Shaping a minibinder against a bacterial DUF3786 domain-containing protein

A phenylalanine stands out from a helix in the middle of the binding site on the target, a bacterial DUF3786 domain-containing protein. Around it stretches a largely hydrophobic surface with charged residues along its rim. All structures and effects described here are predictions, and none rests on a binding measurement.

Target sequence: MLGACDVPLTGALITFRELPSGEFYYEPFLKRAQVPLVKTFGLNYELFHAAGEKLGGKGAAMGDVSMSFWPFPKIPVTLLLWREDEEFPPDGNILFDASIKDILPVEDIAFLAGTVVYKLMAFSGV

Starting binder, 70 residues: SNSREVLAALFAPMREAFKPFFDEFDKIFDDDDDDDDDDDDKKLKALLEKMAEVMDKLFDAAEKILEALD

That phenylalanine is target F111. The binder's first helix meets it with F11, M14, R15, F18 and F22, while the second lays L48, M51, M55 and F59 along a strip from target M121 and Y118 to F72. An acidic loop joins the helices. Every replacement is in the binder, and each variant is built on and compared with the running best, initially the starting design.

Problem: What does L48->F do in the second helix?

Solution: The variant ranks worse and is dropped. Binder L48 nestles against target Y118, M121 and A122, whereas with phenylalanine the binder cannot be placed reliably. The rigid ring may be too bulky for a space that suits leucine.

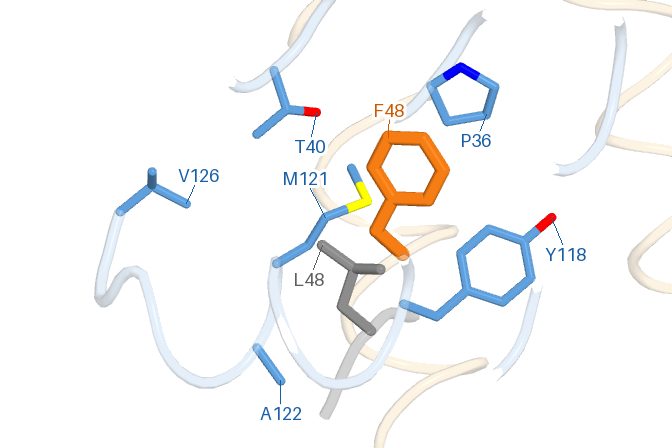
L48->F near target Y118, M121 and A122, with the old side chain gray, the new one orange and target residues blue. Throughout, dashed lines are the polar contacts of just the one model drawn; the discussion ignores those that don't recur across predictions.

Problem: How does L48->F + D56->Y fare?

Solution: This pair is expected to hurt, so the starting design stays. Binder D56, also in the second helix, forms a salt bridge with target K119 that tyrosine cannot make. Again no dependable bound arrangement emerges. Since L48->F does that alone, the tyrosine's own effect is unknown.

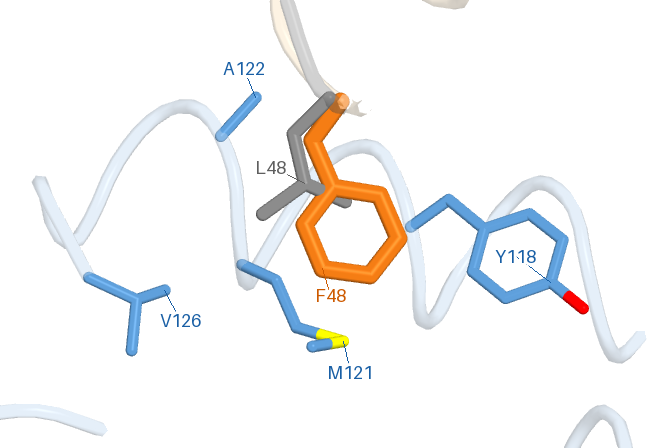
L48->F beside target Y118, M121 and A122, with the variant laid onto the earlier design's pose.

Problem: What follows from F22->E in the first helix?

Solution: The replacement is predicted to strengthen binding and enters the running best. Binder F22 touches target R32, F111 and Y118. Glutamate gives up F111, keeps the other contacts and adds a salt bridge with R32. At this rim position, pairing with a positive charge appears to be worth more than a ring.

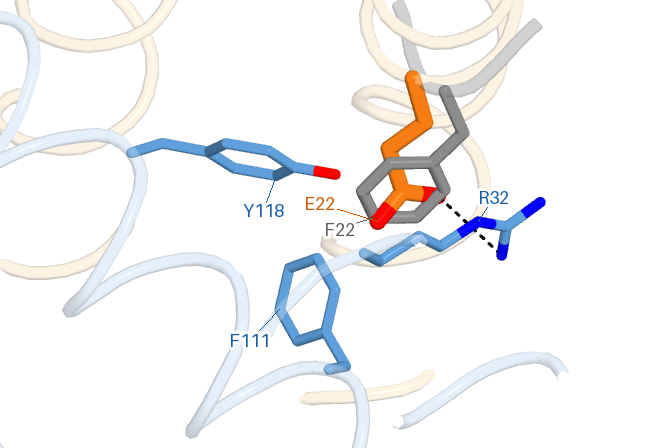
F22->E among target R32, F111 and Y118.

Problem: What is the effect of F11->T, earlier in that helix?

Solution: The ranking is about the same, and F11 stays. Threonine retains contact with target F72, L104 and D108 but loses F111 and L112. Its hydrogen bond to D108 may compensate, as may new contacts from binder L7 to target F72 and from binder F59 to target P71.

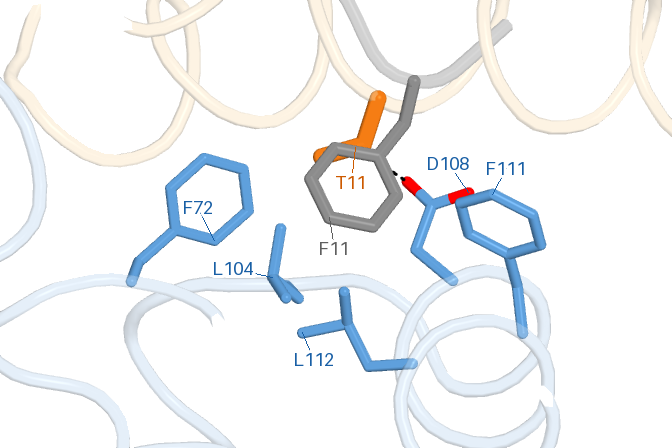
F11->T with target F72, L104, D108, F111 and L112.

Problem: How does R15->V + M55->F, one replacement in each helix, compare?

Solution: It ranks worse and is set aside. Valine still touches target F111 but loses the arginine's salt bridge to D108 and its contact with E107. Binder F55 meets target T115, Y118 and K119, as methionine does. The lost charge pair is a plausible cause, though the replacements are not tested separately.

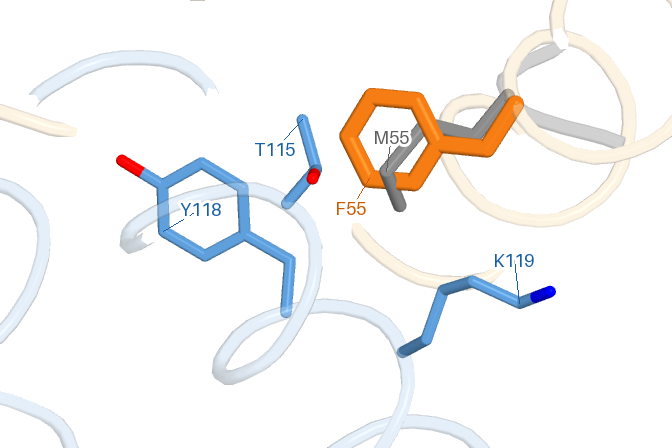
M55->F against target T115, Y118 and K119.

Problem: What happens with A8->R near the binder's beginning?

Solution: Predicted binding is essentially unchanged, and alanine remains. Binder A8 only grazes target D108, while arginine reaches P105 and hydrogen bonds to the backbone of D102 and I103. The cost of immobilizing a long side chain and stripping away its water may cancel these gains.

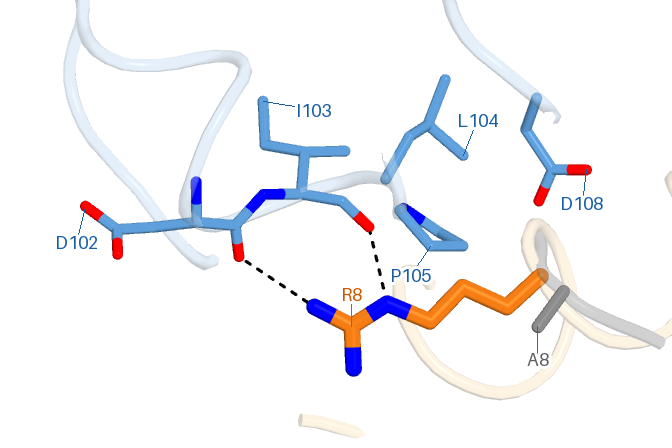
A8->R near target D102, I103, P105 and D108.

Problem: What does E63->K + L66->M do late in the second helix?

Solution: The pair ranks level with the running best and is not kept. Both positions touch target F72 before and after. Lysine adds a hydrogen bond to the backbone of target P71, and methionine reaches target L2. These extra loop contacts seem to bring little net benefit.

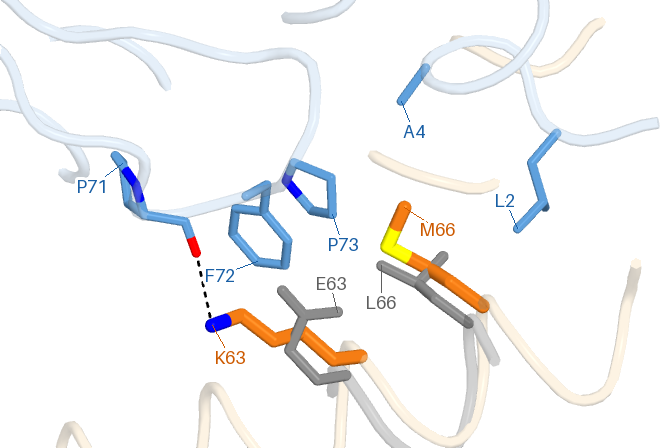
E63->K + L66->M around target L2, P71, F72 and P73.

Problem: What comes of D56->E + F59->H in the middle of that helix?

Solution: Binding is predicted to weaken, so neither is adopted. Glutamate preserves the salt bridge with target K119. Histidine keeps target F72 and hydrogen bonds to the backbone of P71, but loses the phenylalanine's contacts with L112 and T115. A polar ring may cover this patch poorly, although the glutamate could also contribute.

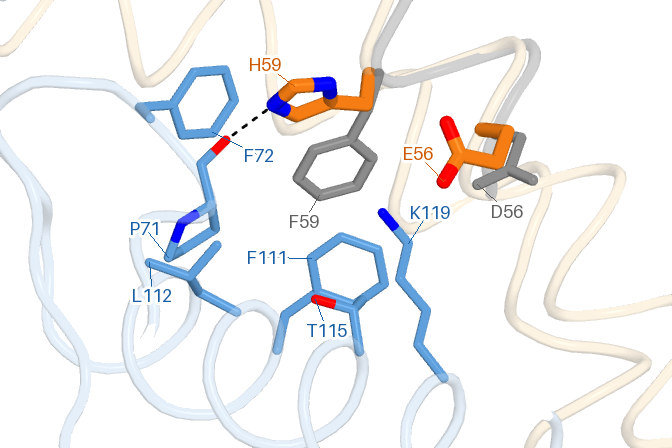
D56->E + F59->H with target P71, F72, L112, T115 and K119.

Problem: How does the first helix take F11->Y + F25->M?

Solution: The variant ranks far worse and is discarded. In the running best, binder F11 sits among target F72, L104, D108, F111 and L112, and binder F25 rests on target P36, Y118 and M121. The variant gives no trustworthy complex to inspect. A buried hydroxyl at 11, a missing ring at 25, or both could be responsible.

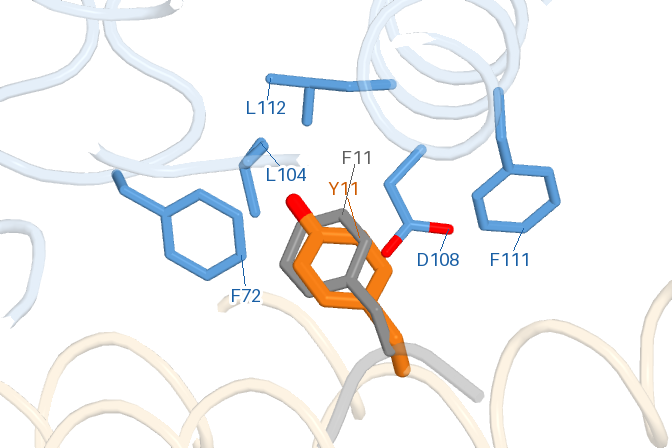
F11->Y among target F72, L104, D108, F111 and L112.

Problem: What does F18->M do midway along the first helix?

Solution: It is expected to help and joins E22 in the running best. Phenylalanine touches target F111 and Y118, and methionine only F111, so the contacts do not explain the gain. A flexible hydrophobic chain may simply fit more comfortably here.

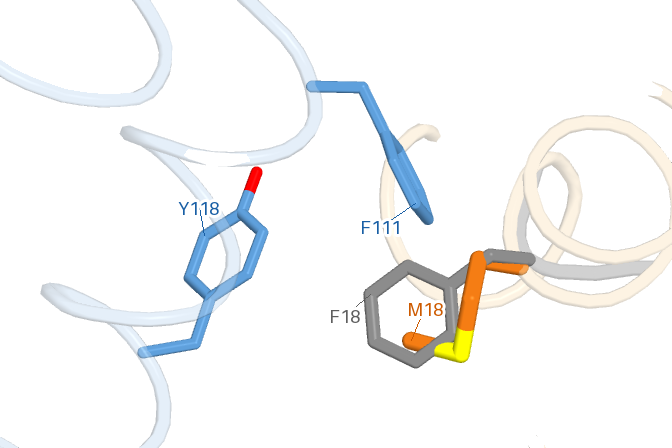
F18->M beside target F111 and Y118.

Problem: What is the result of D33->V + L66->Y?

Solution: The pair ranks better, and both replacements carry forward. Position 33, in the binder's loop, has no lasting target contact either way. Y66 lies against target F72 as leucine does, while binder L7 gains contact with that ring and binder E63 with target P73. Aromatic packing is an attractive explanation, but neither replacement can be credited alone.

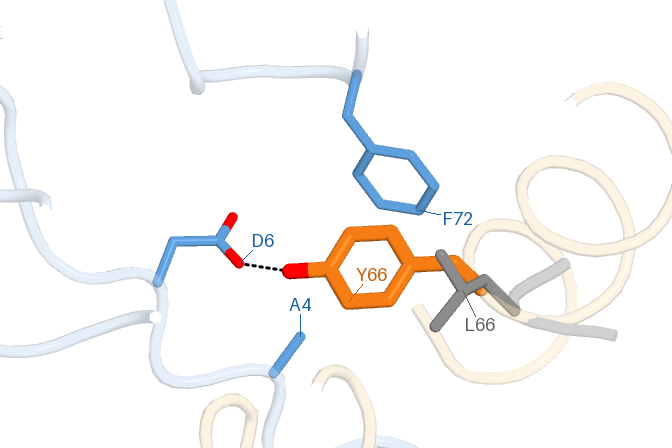
L66->Y near target A4, D6 and F72.

Problem: How does L48->Y + D56->E fare in the second helix?

Solution: This combination is predicted to weaken binding greatly and is dropped. Tyrosine keeps target Y118 and M121 but trades A122 for P36, and the salt bridge from position 56 to target K119 disappears. Binder E22 and F25 also lose target Y118, and binder D23 loses its salt bridge to target R32. Such scattered changes suggest a shifted binder, perhaps pushed by the ring, which would fit the L48->F result.

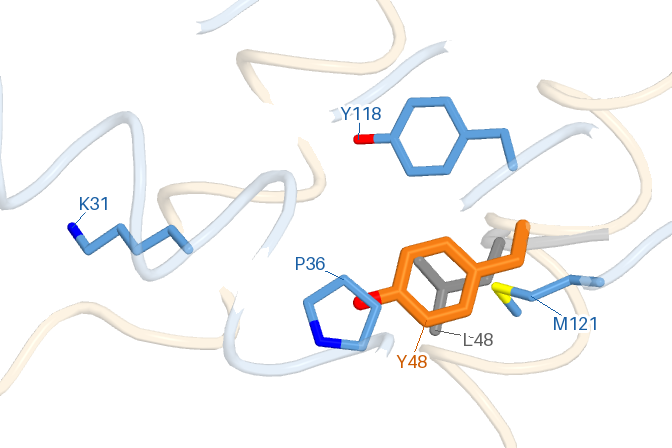
L48->Y with target K31, P36, Y118 and M121, with the old binder laid onto the new pose.

Problem: What does Y66->V do near the binder's end?

Solution: Valine ranks worse, so tyrosine stays. Position 66 leaves target F72 and touches target M1 instead, and binder E63 loses target P73. Leucine, methionine and tyrosine all reach F72, which suggests that valine is too short. Its branching also tends to suit helices poorly.

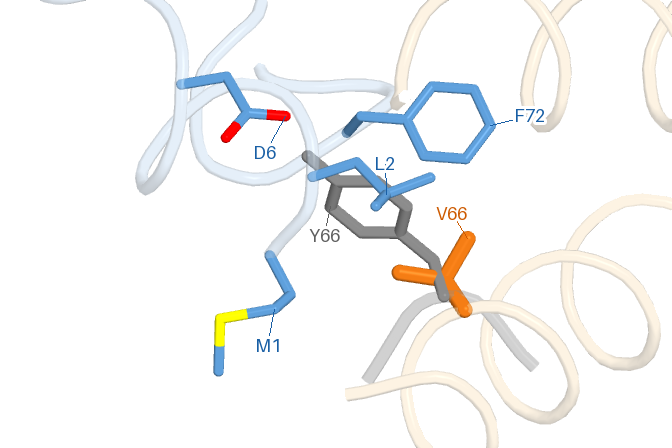
Y66->V near target M1, L2, D6 and F72.

Problem: What follows from R4->L at the start of the first helix?

Solution: The replacement is expected to hurt, and R4 is retained. Both side chains touch target I103, so the local contacts offer no clear reason. Farther away, binder E63 loses target F72 and P73. Arginine may suit this edge because acidic residues such as target D102 lie nearby.

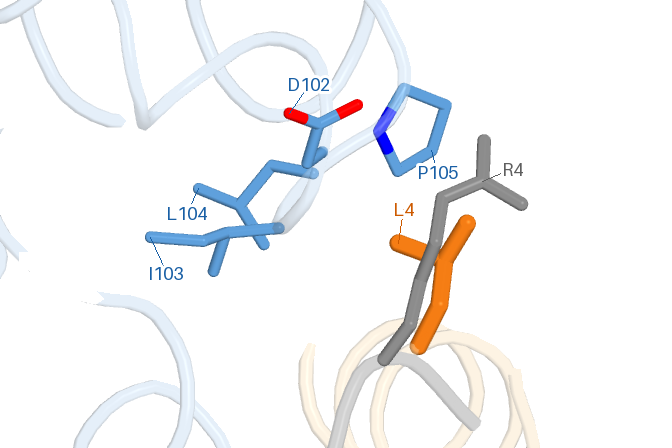
R4->L beside target D102, I103, L104 and P105.

Problem: What is the effect of E63->A in the second helix?

Solution: It makes little difference to the ranking and is not adopted. Glutamate touches target F72 and P73, while alanine keeps only P73. Binder A62 now meets target F72 and binder E67 meets target P73, so neighbours may make up for the shorter side chain.

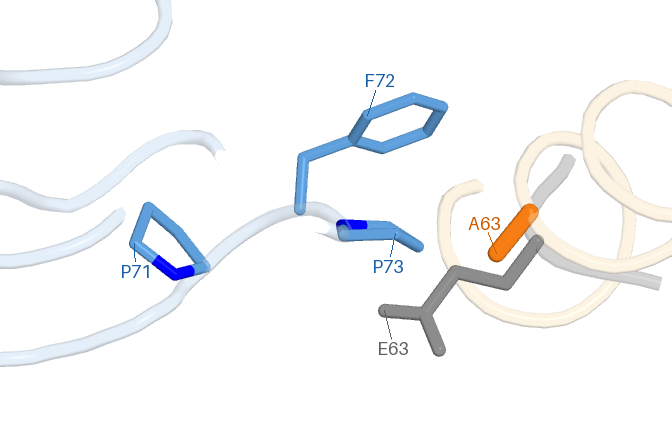
E63->A next to target P71, F72 and P73.

Problem: How does A8->R + A12->P in the first helix compare?

Solution: Weaker binding is predicted, and the running best stands. Arginine again hydrogen bonds to the backbone of target D102 and I103, and binder R4 gains a salt bridge with target D6. Position 12 has no persistent target contact before or after. Because A8->R alone is neutral in an earlier design, suspicion falls on proline, which interrupts a helix's backbone hydrogen bonds.

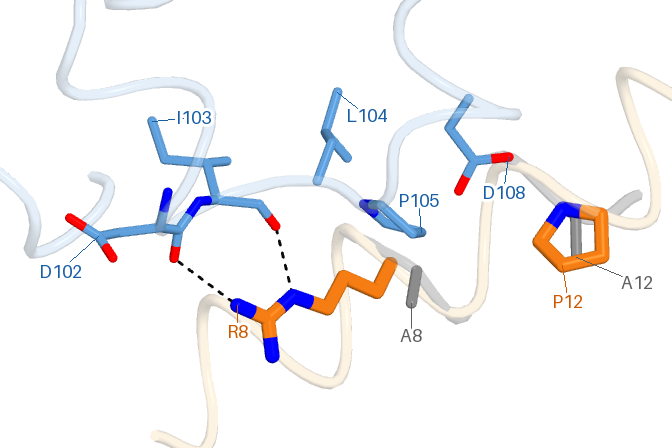
A8->R + A12->P with target D102, I103, P105 and D108.

Problem: What happens when R4->L + E63->A are combined?

Solution: The variant ranks worse and is left behind. Leucine keeps target I103 and adds D102, while alanine loses target P73 and only brushes F72. The single replacements on this same running best point to R4->L as the likelier cause.

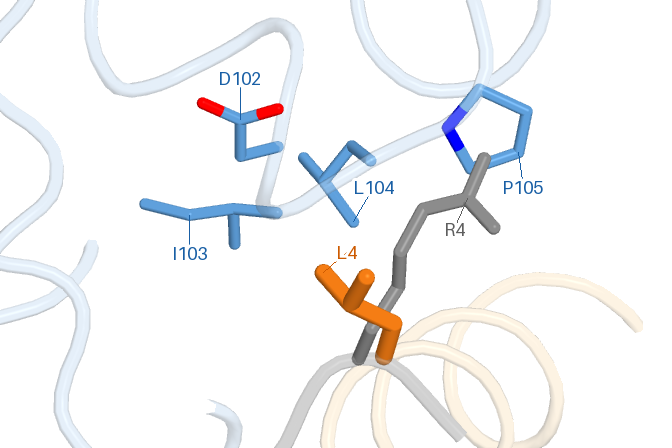
R4->L against target D102, I103, L104 and P105.

Problem: What does D35->Q do in the binder's loop?

Solution: It is expected neither to help nor to hurt, and D35 stays. Neither side chain holds a contact with the target, which probably explains the tolerance. Elsewhere, binder K19 approaches the similarly charged target R32 and binder E22 loses its packing against R32, without evident cost.

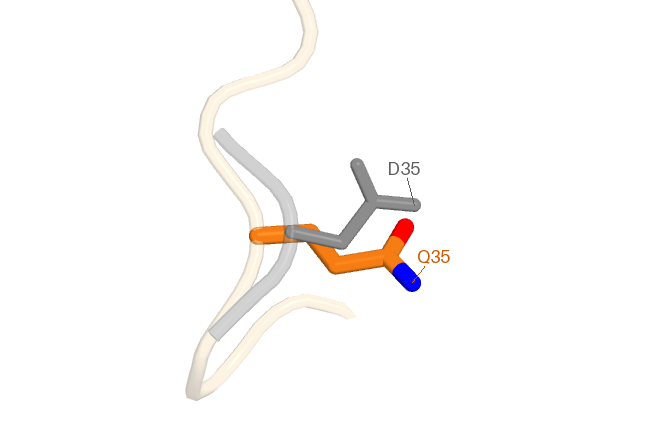
D35->Q, with no target residue close enough to be drawn.

The best design overall carries F18->M + F22->E + D33->V + L66->Y. It ranks far better than the start, and its interface is predicted with confidence.

Final sequence: SNSREVLAALFAPMREAMKPFEDEFDKIFDDDVDDDDDDDDKKLKALLEKMAEVMDKLFDAAEKIYEALD

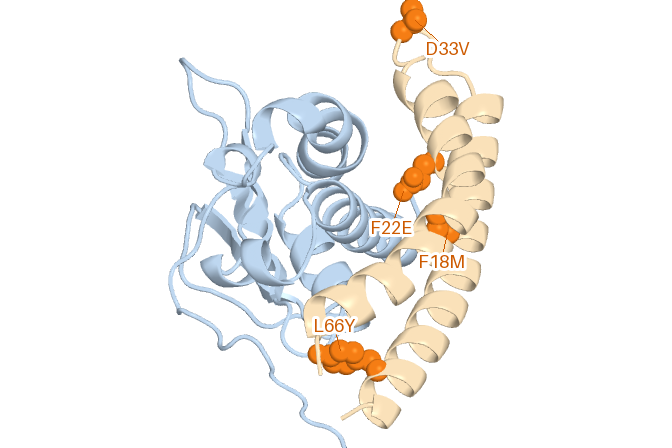
The whole final complex, with the target pale blue, the binder pale orange and the side chains that differ from the start as orange spheres.

The predictions favor a hydrophobic binder face covering target F72, F111, L112, Y118 and M121. Binder F11, M14, M18, F25, L48, M51, M55 and F59 supply it, though several are never tested alone. Shape appears to matter more than bulk: methionine is preferred to phenylalanine at 18, leucine is preferred at 48, and threonine is tolerated at 11. Position 66 does best with a side chain long enough to reach target F72, such as tyrosine.

Along the rim, the predictions favor complementary charges, most clearly binder E22 facing target R32. The best design also keeps binder R15 paired with target D108, binder D56 paired with target K119, and arginine at position 4. Extra hydrogen bonds from positions 8 and 63 to the target's loops bring no clear advantage.

The predictions argue against an aromatic ring at binder position 48, valine at 66 and leucine at 4. With less certainty, because the evidence comes from paired replacements, they also discourage proline within the first helix, histidine at 59, and the combinations R15->V + M55->F and F11->Y + F25->M.